Engineer: The target is DNA polymerase III subunit chi from a Candidatus Competibacteraceae bacterium: MPDHKENGRALLACRLADKAYRLGHTVYLFTASEPQAMALDDLLWTFRQDSFVPHERYPIASEDGSPVLIGTAPPVEVNAQVLINCTEALPAGFEHYERIVELVDSKTEVLAKSRERFRQYRDQGFAPETHKL

The starting nanobody is: QVQLVESGGGSVQPGESLRLSCQASGRISDFNYVAWYRQAPGKQRELVARIWPSGRTLYGDSAWGRFTISRDNTRNTVYLQMTSLNVEDTAVYYCNGSRPPPGTREGFTYYWGRGTQVTVSS

Predicted starting complex, target first:
């Protein structure tokens, strides 16, 4: 069974991806591992009764790809408008994205990593959209 | 093959205004963003402003409140309207953009113009 924090992160990520999709934006859900990517892929089908979010795992199989992509590839390799960072790392290539969404855990060690990421974003003039888990 | 070409630079006095233009040889809407950067003598290149196809904008600290970036898709051009110019704004201003390479579904390629000089002197 997944960790309760991982379930909460996954659900929040799905809601945010759905919201961005409904606003007409393309999305990359950047995950730390293939199991995390698989879990999000599966959850996007079922997380909300009335939701249909076209999505697929990166790399894309279709010519144009789905509006929501999920993967472990560095964001510099993936073309989308909104980056949802489901990892604790600074996403390589974040400067290409119109919107950056950070999911922040309140635990002390994770919060310290988040503060360092936010300093680096701020140094380049970015203000990510932050959501606490 | 894709080019970004700046124009509109020149010499002005403090307090005056200037409008820079960046014209793309391809469709400007194909870029994930278009931005203005500047580099003053002896300083590192810094972001001035960035605009996305949605019209969302981002401004660097030095430009906030004084400069406006805008996009005209029919003229295939991005503008930087600069007001209340001062001596510290003297720099070469570069147009920059990011788009996927043609024929690939991977990554982004950065494009840079050759720059246009802006000189503010009393």

Analyst: Every structure and effect on binding here is a computed estimate, not a measurement.

Engineer: Is Arg50Asp+Pro100Gln in the binder predicted to improve on the starting sequence?

Analyst: No, it is a predicted step backward. Arg50Asp reverses a charge in CDR2 and Pro100Gln loosens the CDR3 backbone, but neither design docks convincingly, so contacts offer no explanation.

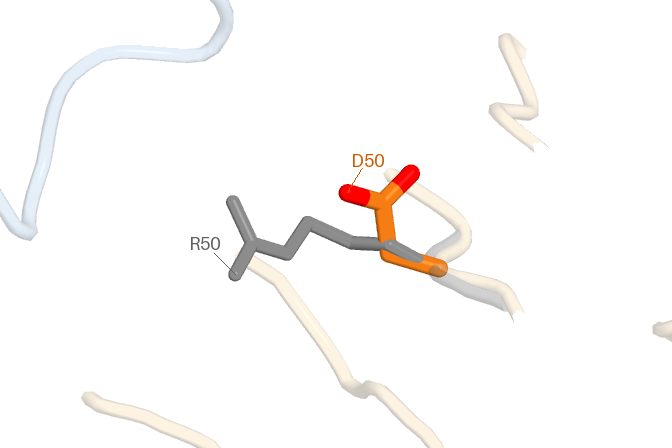
Arg50Asp with the old binder overlaid on the new pose, old side chain gray and new orange; target residues, blue in close-ups, are too distant to appear. Here and below, any dashes link polar atoms that lie close in one sampled model; a bond that most other predictions lack is treated as absent in the text.

Engineer: Does Phe108Tyr lose affinity?

Analyst: No, predicted affinity is about the same. The substitution adds a hydroxyl to a CDR3 ring, and the placement remains uncertain. We keep the starting sequence.

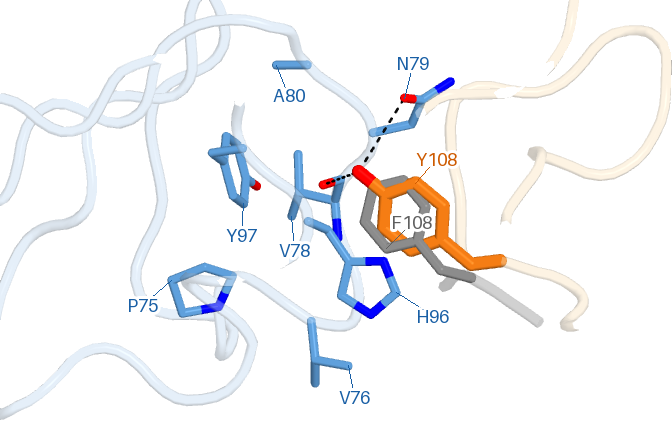
Phe108Tyr with target Val76, Asn79, His96 and Tyr97.

Engineer: What is the expected effect of Trp52Asn+Gly107Val?

Analyst: It is expected to diminish binding. CDR2 loses a large aromatic and CDR3 a flexible glycine, though without a reliable pose I cannot blame either.

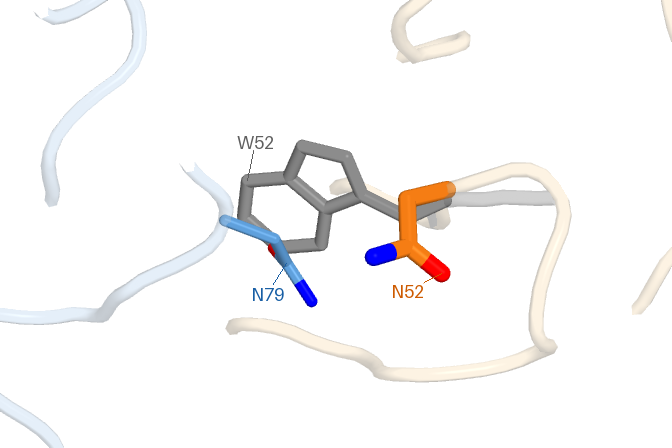
Trp52Asn with target Asn79, the old binder overlaid on the new pose.

Engineer: Does Arg50Asn raise, lower or preserve binding?

Analyst: It lowers predicted binding. A long, positive side chain becomes short and neutral. This suggests arginine is useful here, but the docking is too uncertain to identify a partner.

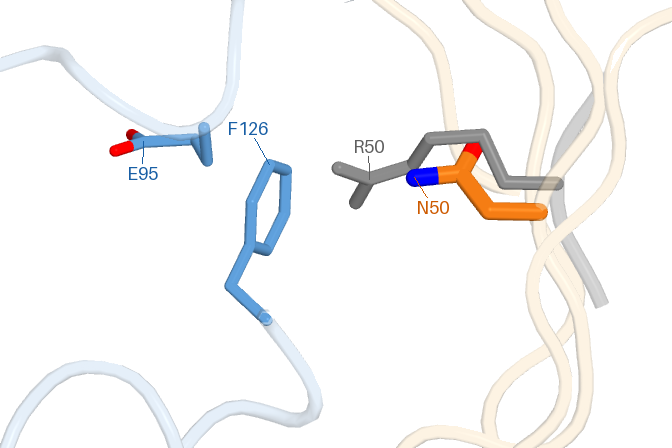
Arg50Asn with target Glu95 and Phe126.

Engineer: Would Trp52Phe+Ser54Lys be a step backward?

Analyst: No, it is a large predicted step forward, and a well-defined pose emerges. In CDR2, Phe52 rests against the target's Tyr97, Glu98 and Phe126, while Lys54 only grazes its Gly24, His25 and Gln81. The smaller ring may fit that aromatic patch better than tryptophan, although the substitutions arrive together. This becomes the parent sequence.

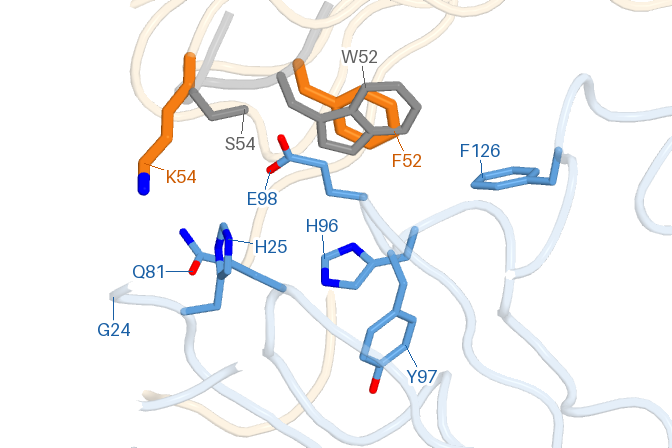
Trp52Phe+Ser54Lys with target Gly24, His25, Gln81, Tyr97, Glu98 and Phe126.

Engineer: Is Thr104Arg+Glu106Asn an upgrade or a downgrade?

Analyst: A predicted upgrade, which we carry forward. In CDR3, Glu106 only brushes the target's Tyr58, Pro59 and Glu77, whereas Asn106 hydrogen-bonds to the backbone of target Asn79. Position 104 has no lasting contact either way, and binder Arg105 loses a hydrogen bond to the target's Asp64 backbone. Both substitutions make the loop more positive, which plausibly suits this acidic surface.

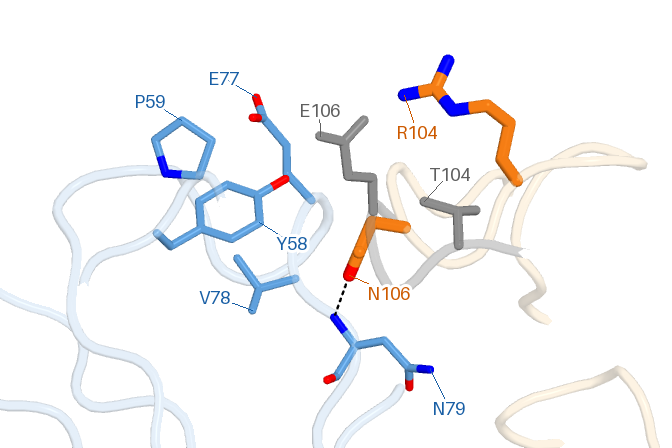
Thr104Arg+Glu106Asn with target Tyr58, Pro59, Glu77 and Asn79.

Engineer: Does Tyr33Arg+Phe52Leu+Arg105Ile improve on the parent sequence?

Analyst: No, predicted binding falls sharply and the pose becomes unreliable. In the parent sequence, Tyr33 of CDR1 lies against target Glu95 and His96, Phe52 covers the aromatic patch, and Arg105 forms a salt bridge with target Glu63. The variant removes both rings and that charge, so the damage cannot be apportioned.

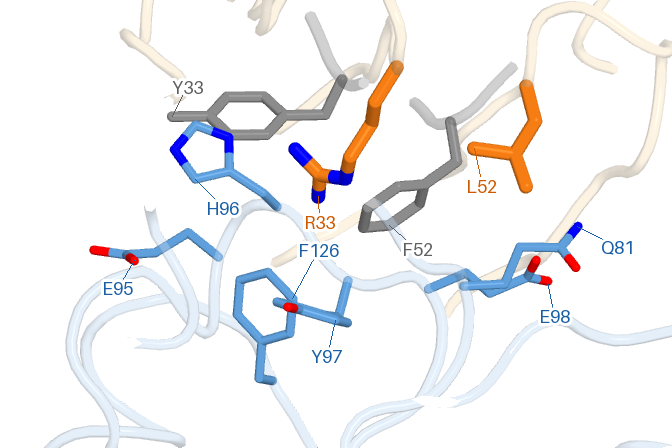
Tyr33Arg+Phe52Leu with target Glu95, His96, Tyr97, Glu98 and Phe126.

Engineer: Does Tyr33His+Ser98Leu+Tyr110Asp lose affinity?

Analyst: Yes, predicted affinity drops steeply, leaving no dependable pose. Histidine shrinks the ring at 33, and leucine adds bulk where the binder's Ser98, in CDR3, skims target His96. Tyr110, also in CDR3, contacts target Val76 and hydrogen-bonds to target Glu95, which might repel an aspartate. Any of these could contribute.

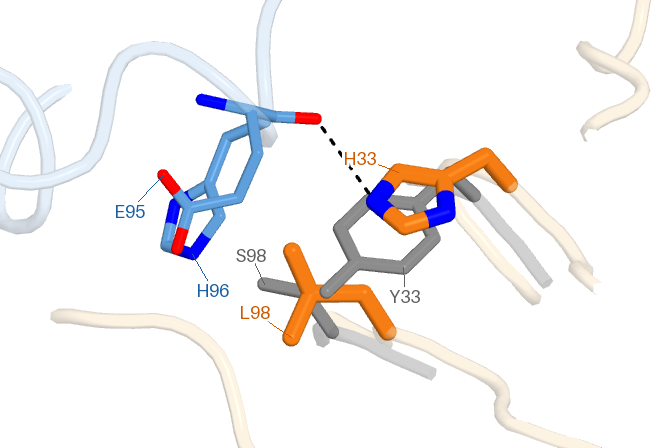
Tyr33His+Ser98Leu with target Glu95 and His96.

Engineer: What should we expect from Phe52Ala+Arg105Met+Asn106Asp?

Analyst: Much weaker predicted binding, with no settled placement. Alanine strips the ring from the aromatic patch, and methionine cannot keep the salt bridge to target Glu63. Aspartate lacks the amide donor of Asn106, which bonds to the target's Asn79 backbone, and returns negative charge to the loop. Their individual costs are unknown.

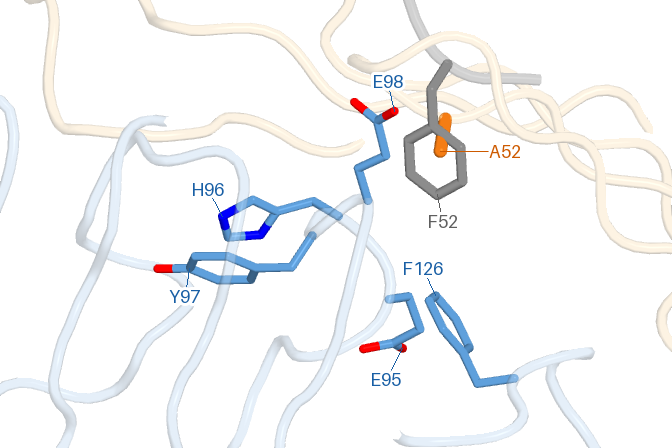
Phe52Ala overlaid on the parent sequence's pose, with target Tyr97, Glu98 and Phe126.

Engineer: Which way does Lys54Tyr+Arg56Ser move binding?

Analyst: It lowers predicted binding greatly. In CDR2, Arg56 lies along target Glu98 and bonds to its backbone, despite the like charge of target Arg99 nearby. Ser56 still hydrogen-bonds to Glu98 but loses the packing, while Tyr54, like the lysine, makes only glancing contact. Binder Arg50 gains a bond to the target's Gln124 backbone, but binder Phe108 loses its backbone bond with target Val76. Losing positive charges near Glu98 may also hurt.

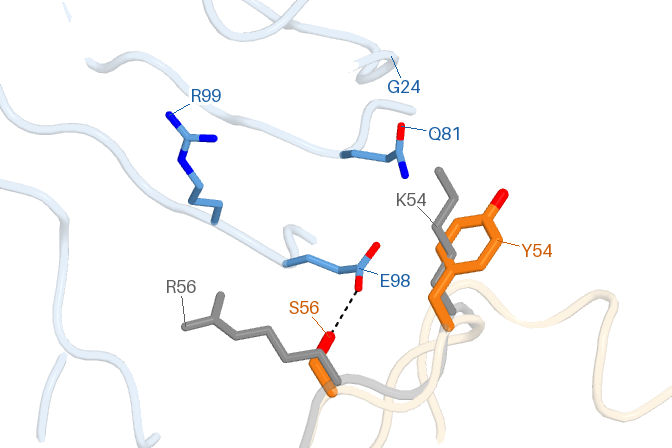
Lys54Tyr+Arg56Ser with target Gly24, Gln81, Glu98 and Arg99.

Engineer: Would Lys54Ser+Pro101Arg+Tyr110Ser set the binder back?

Analyst: No, it is a predicted advance and becomes the parent sequence. The restored Ser54 hydrogen-bonds to target Glu98, so lysine appears dispensable. Position 101 in CDR3 has no persistent contact before or after. Ser110 gives up the tyrosine's contacts with target Val76 and Glu95 and merely grazes His96.

Other binder residues shift too. Asn32 trades its bond to target Asn79 for one to the His96 backbone, and Asn106 loses its bond to Asn79. Arg104 takes over packing against target Glu63, while Arg105 settles on target Ile60. The gain may reflect this rearrangement as a whole.

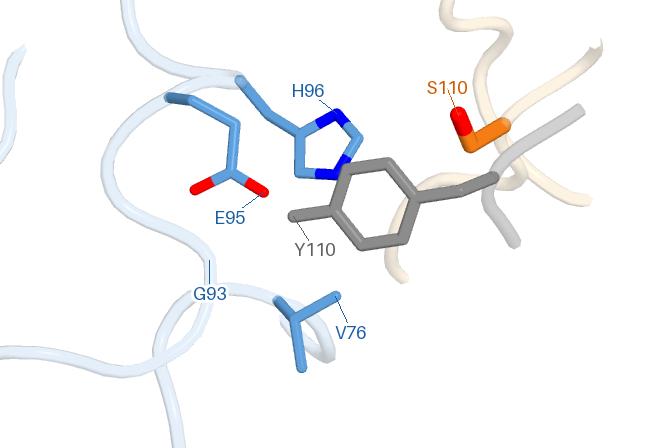
Tyr110Ser with target Val76, Gly93, Glu95 and His96.

Engineer: Is Asn32Tyr+Arg105Val+Gly107Val an upgrade or a downgrade?

Analyst: A severe predicted downgrade, without a credible pose. Tyrosine replaces the small CDR1 amide bonded to the target's His96 backbone. Valine at 105 is too short to match arginine's reach across target Thr26, Ile60 and Leu69, and cannot copy its side-chain bonds to the Ser66 and Asn79 backbones. Gly107 pairs backbone to backbone with target Glu77, which a branched residue might disturb.

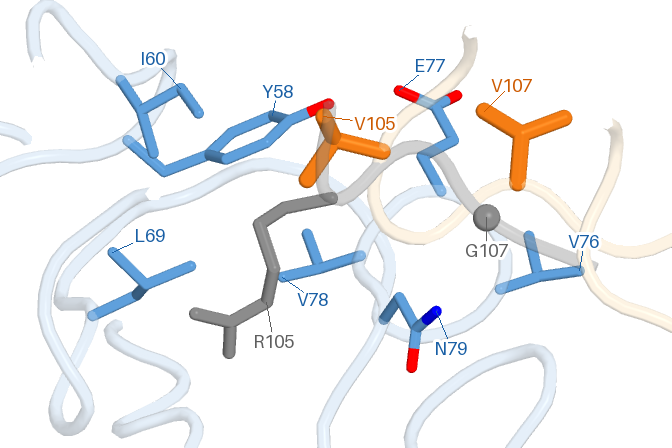
Arg105Val+Gly107Val overlaid on the parent sequence's pose, with target Ile60, Leu69, Glu77 and Asn79.

Engineer: Is Ser54Asp+Arg56His+Phe108Leu an improvement?

Analyst: No, it is a major predicted setback, and the docking turns uncertain. Aspartate puts negative charge where Ser54 bonds to target Glu98, and histidine lacks the reach of Arg56 along that residue. Leucine removes the ring that Phe108 sets against target Asn79, His96 and Tyr97. Repulsion and poorer packing are both plausible.

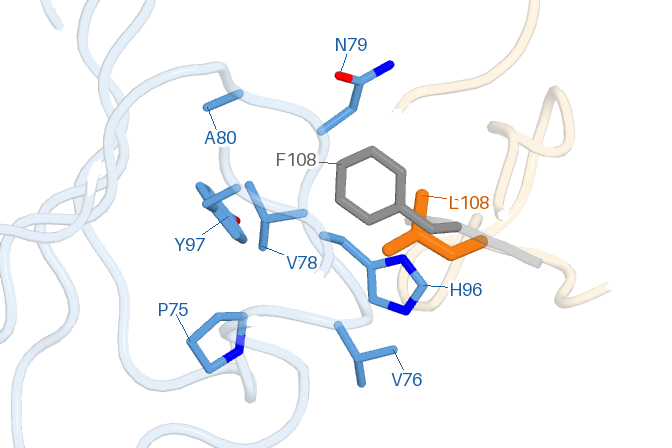
Phe108Leu overlaid on the parent sequence's pose, with target Val76, Asn79, His96 and Tyr97.

Engineer: Does Pro53Ser cost affinity?

Analyst: No, it gains predicted affinity, so we keep it. Neither residue makes sustained contact with the target, leaving the gain unexplained by contacts. Serine might let CDR2 relax between Phe52 and Ser54.

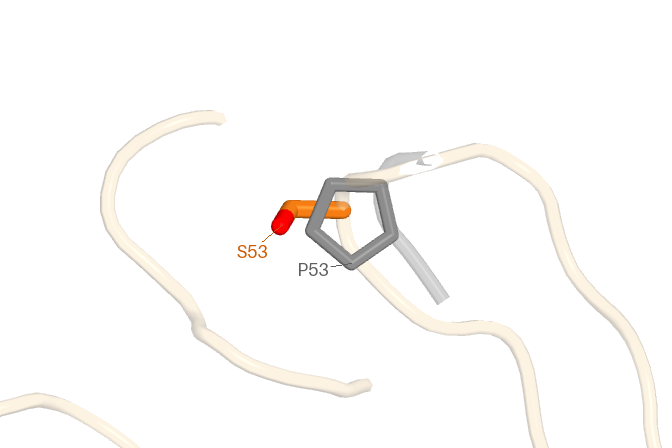
Pro53Ser, with no target residue near enough to draw.

Engineer: What is the expected effect of Asn106Gln?

Analyst: Essentially no effect is expected, and the parent sequence stays. Asn106 only brushes target Tyr58, Glu77, Val78 and Asn79. The longer glutamine does much the same, so either neutral amide seems acceptable.

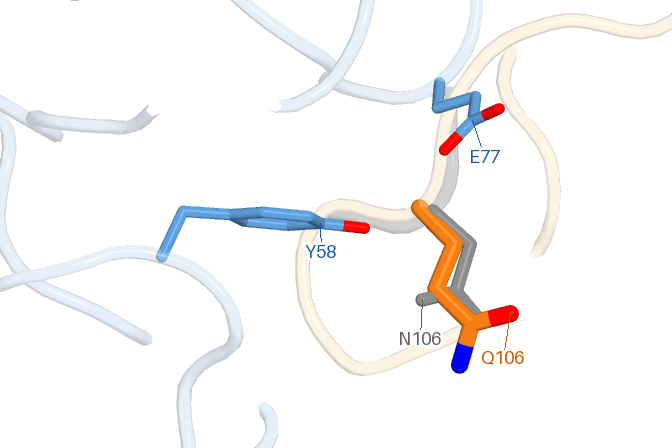
Asn106Gln with target Tyr58 and Glu77.

Engineer: Does Ser98Glu+Arg105Asn raise, lower or preserve binding?

Analyst: It lowers predicted binding substantially. The binder's Ser98 now hydrogen-bonds to target His96, which glutamate only skims. Arg105 spans target Thr26, Ile60, Leu69 and Asn79 and bonds to the Asp64, Ser66 and Asn79 backbones, whereas Asn105 just rests on target Tyr58.

Binder Gly107 and Phe108 also lose their backbone pairing with target Glu77 and Val76, and Phe52 leaves target Phe126. Binder Arg50 gains a bond to the target's Glu95 backbone, apparently too little to compensate. Arg105 may anchor the loop, though this round does not isolate it.

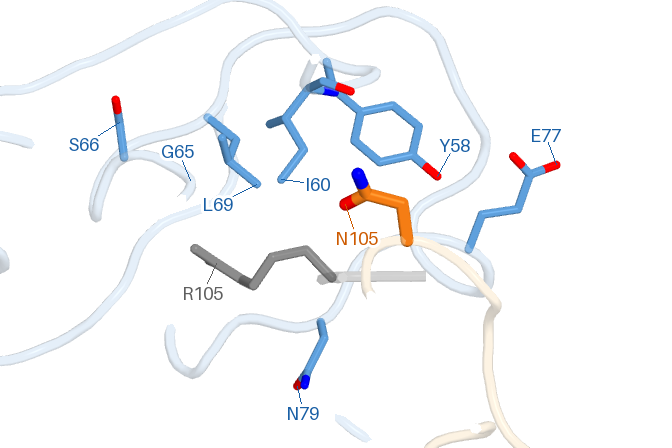
Arg105Asn with target Tyr58, Ile60, Ser66, Leu69 and Asn79.

Engineer: Would Leu58Phe+Arg105Tyr+Phe108Met be a step backward?

Analyst: Yes, predicted binding worsens markedly, and no trustworthy pose remains. Binder Leu58, in CDR2, sits against target Gly125 and Phe126, where a ring may be too bulky. Tyrosine cannot reproduce the hydrogen-bond network of Arg105, and methionine lacks the flat face Phe108 presents to target Asn79 and His96. The causes cannot be separated.

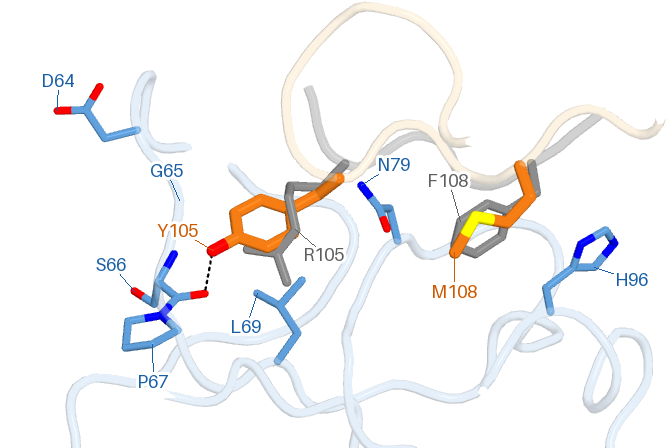
Arg105Tyr+Phe108Met with target Asp64, Ser66, Leu69, Asn79 and His96.

Engineer: Is Arg50Leu+Phe52Arg+Phe108Val an upgrade or a downgrade?

Analyst: A large predicted downgrade, with the placement again in doubt. Leucine cannot make the hydrogen bond from Arg50 to target Gln124. Arginine replaces the ring against target Tyr97 and Phe126, and valine offers much less surface to target Asn79 and His96. Each loss could matter.

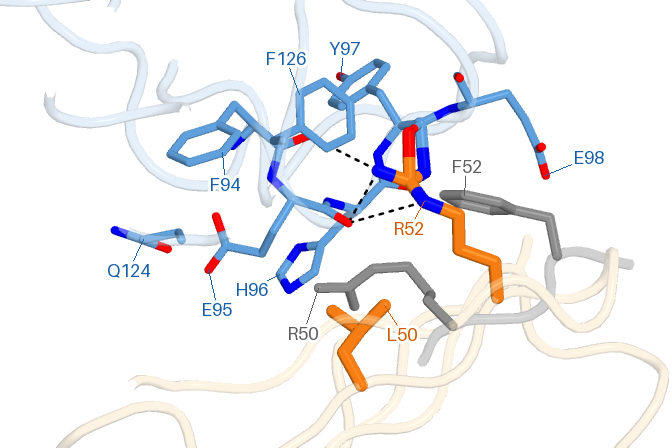
Arg50Leu+Phe52Arg with target Tyr97, Glu98, Gln124 and Phe126.

Engineer: Which design comes out best overall?

Analyst: The one carrying Trp52Phe+Pro53Ser+Pro101Arg+Thr104Arg+Glu106Asn+Tyr110Ser, with Ser54 restored. It has a well-defined modelled interface and is predicted to bind far better than the start.

Its sequence is: QVQLVESGGGSVQPGESLRLSCQASGRISDFNYVAWYRQAPGKQRELVARIFSSGRTLYGDSAWGRFTISRDNTRNTVYLQMTSLNVEDTAVYYCNGSRPRPGRRNGFTSYWGRGTQVTVSS

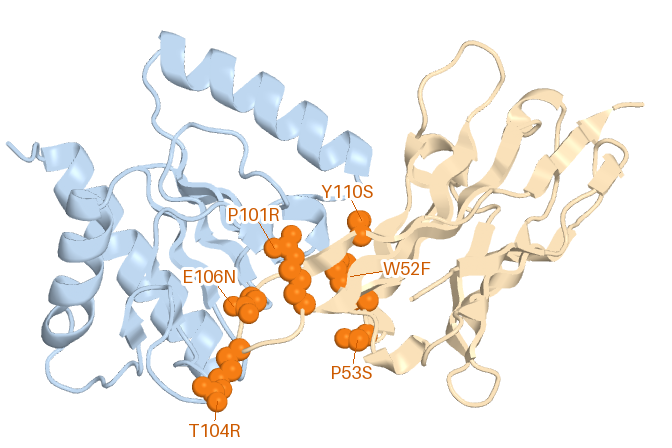
The whole final complex, target pale blue and binder pale orange, with side chains that differ from the start as orange spheres.

Engineer: What does this target want from a binder?

Analyst: The predictions favor aromatic packing around the target's Glu95 to Glu98, supplied by binder Tyr33, Phe52 and Phe108. Beside these rings, they favor small polar residues: binder Asn32 and Ser98 bond to target His96, and binder Ser54 to target Glu98, along which binder Arg56 also lies.

In CDR3, they favor long, positive side chains. Arg104 lies against target Ile60 and Glu63, and Arg105 combines packing with bonds to the target's backbone. Gly107 and Phe108 pair through their backbones with target Glu77 and Val76.

Around target Gln124, binder Arg50 and framework Tyr37 supply hydrogen bonds and framework Leu47 packs. Nearby, binder Leu58 meets target Phe126, and framework Asp61 forms a salt bridge with target Arg122. The framework positions are never varied.

The predictions disfavor replacing Arg105 or Arg50, removing the central rings, enlarging Gly107, or adding acidic residues facing this already acidic surface. Most of those warnings come from combined substitutions, so they are less certain for any single position. There seems more freedom at the edges, where serine suits binder position 53 and either neutral amide serves at 106.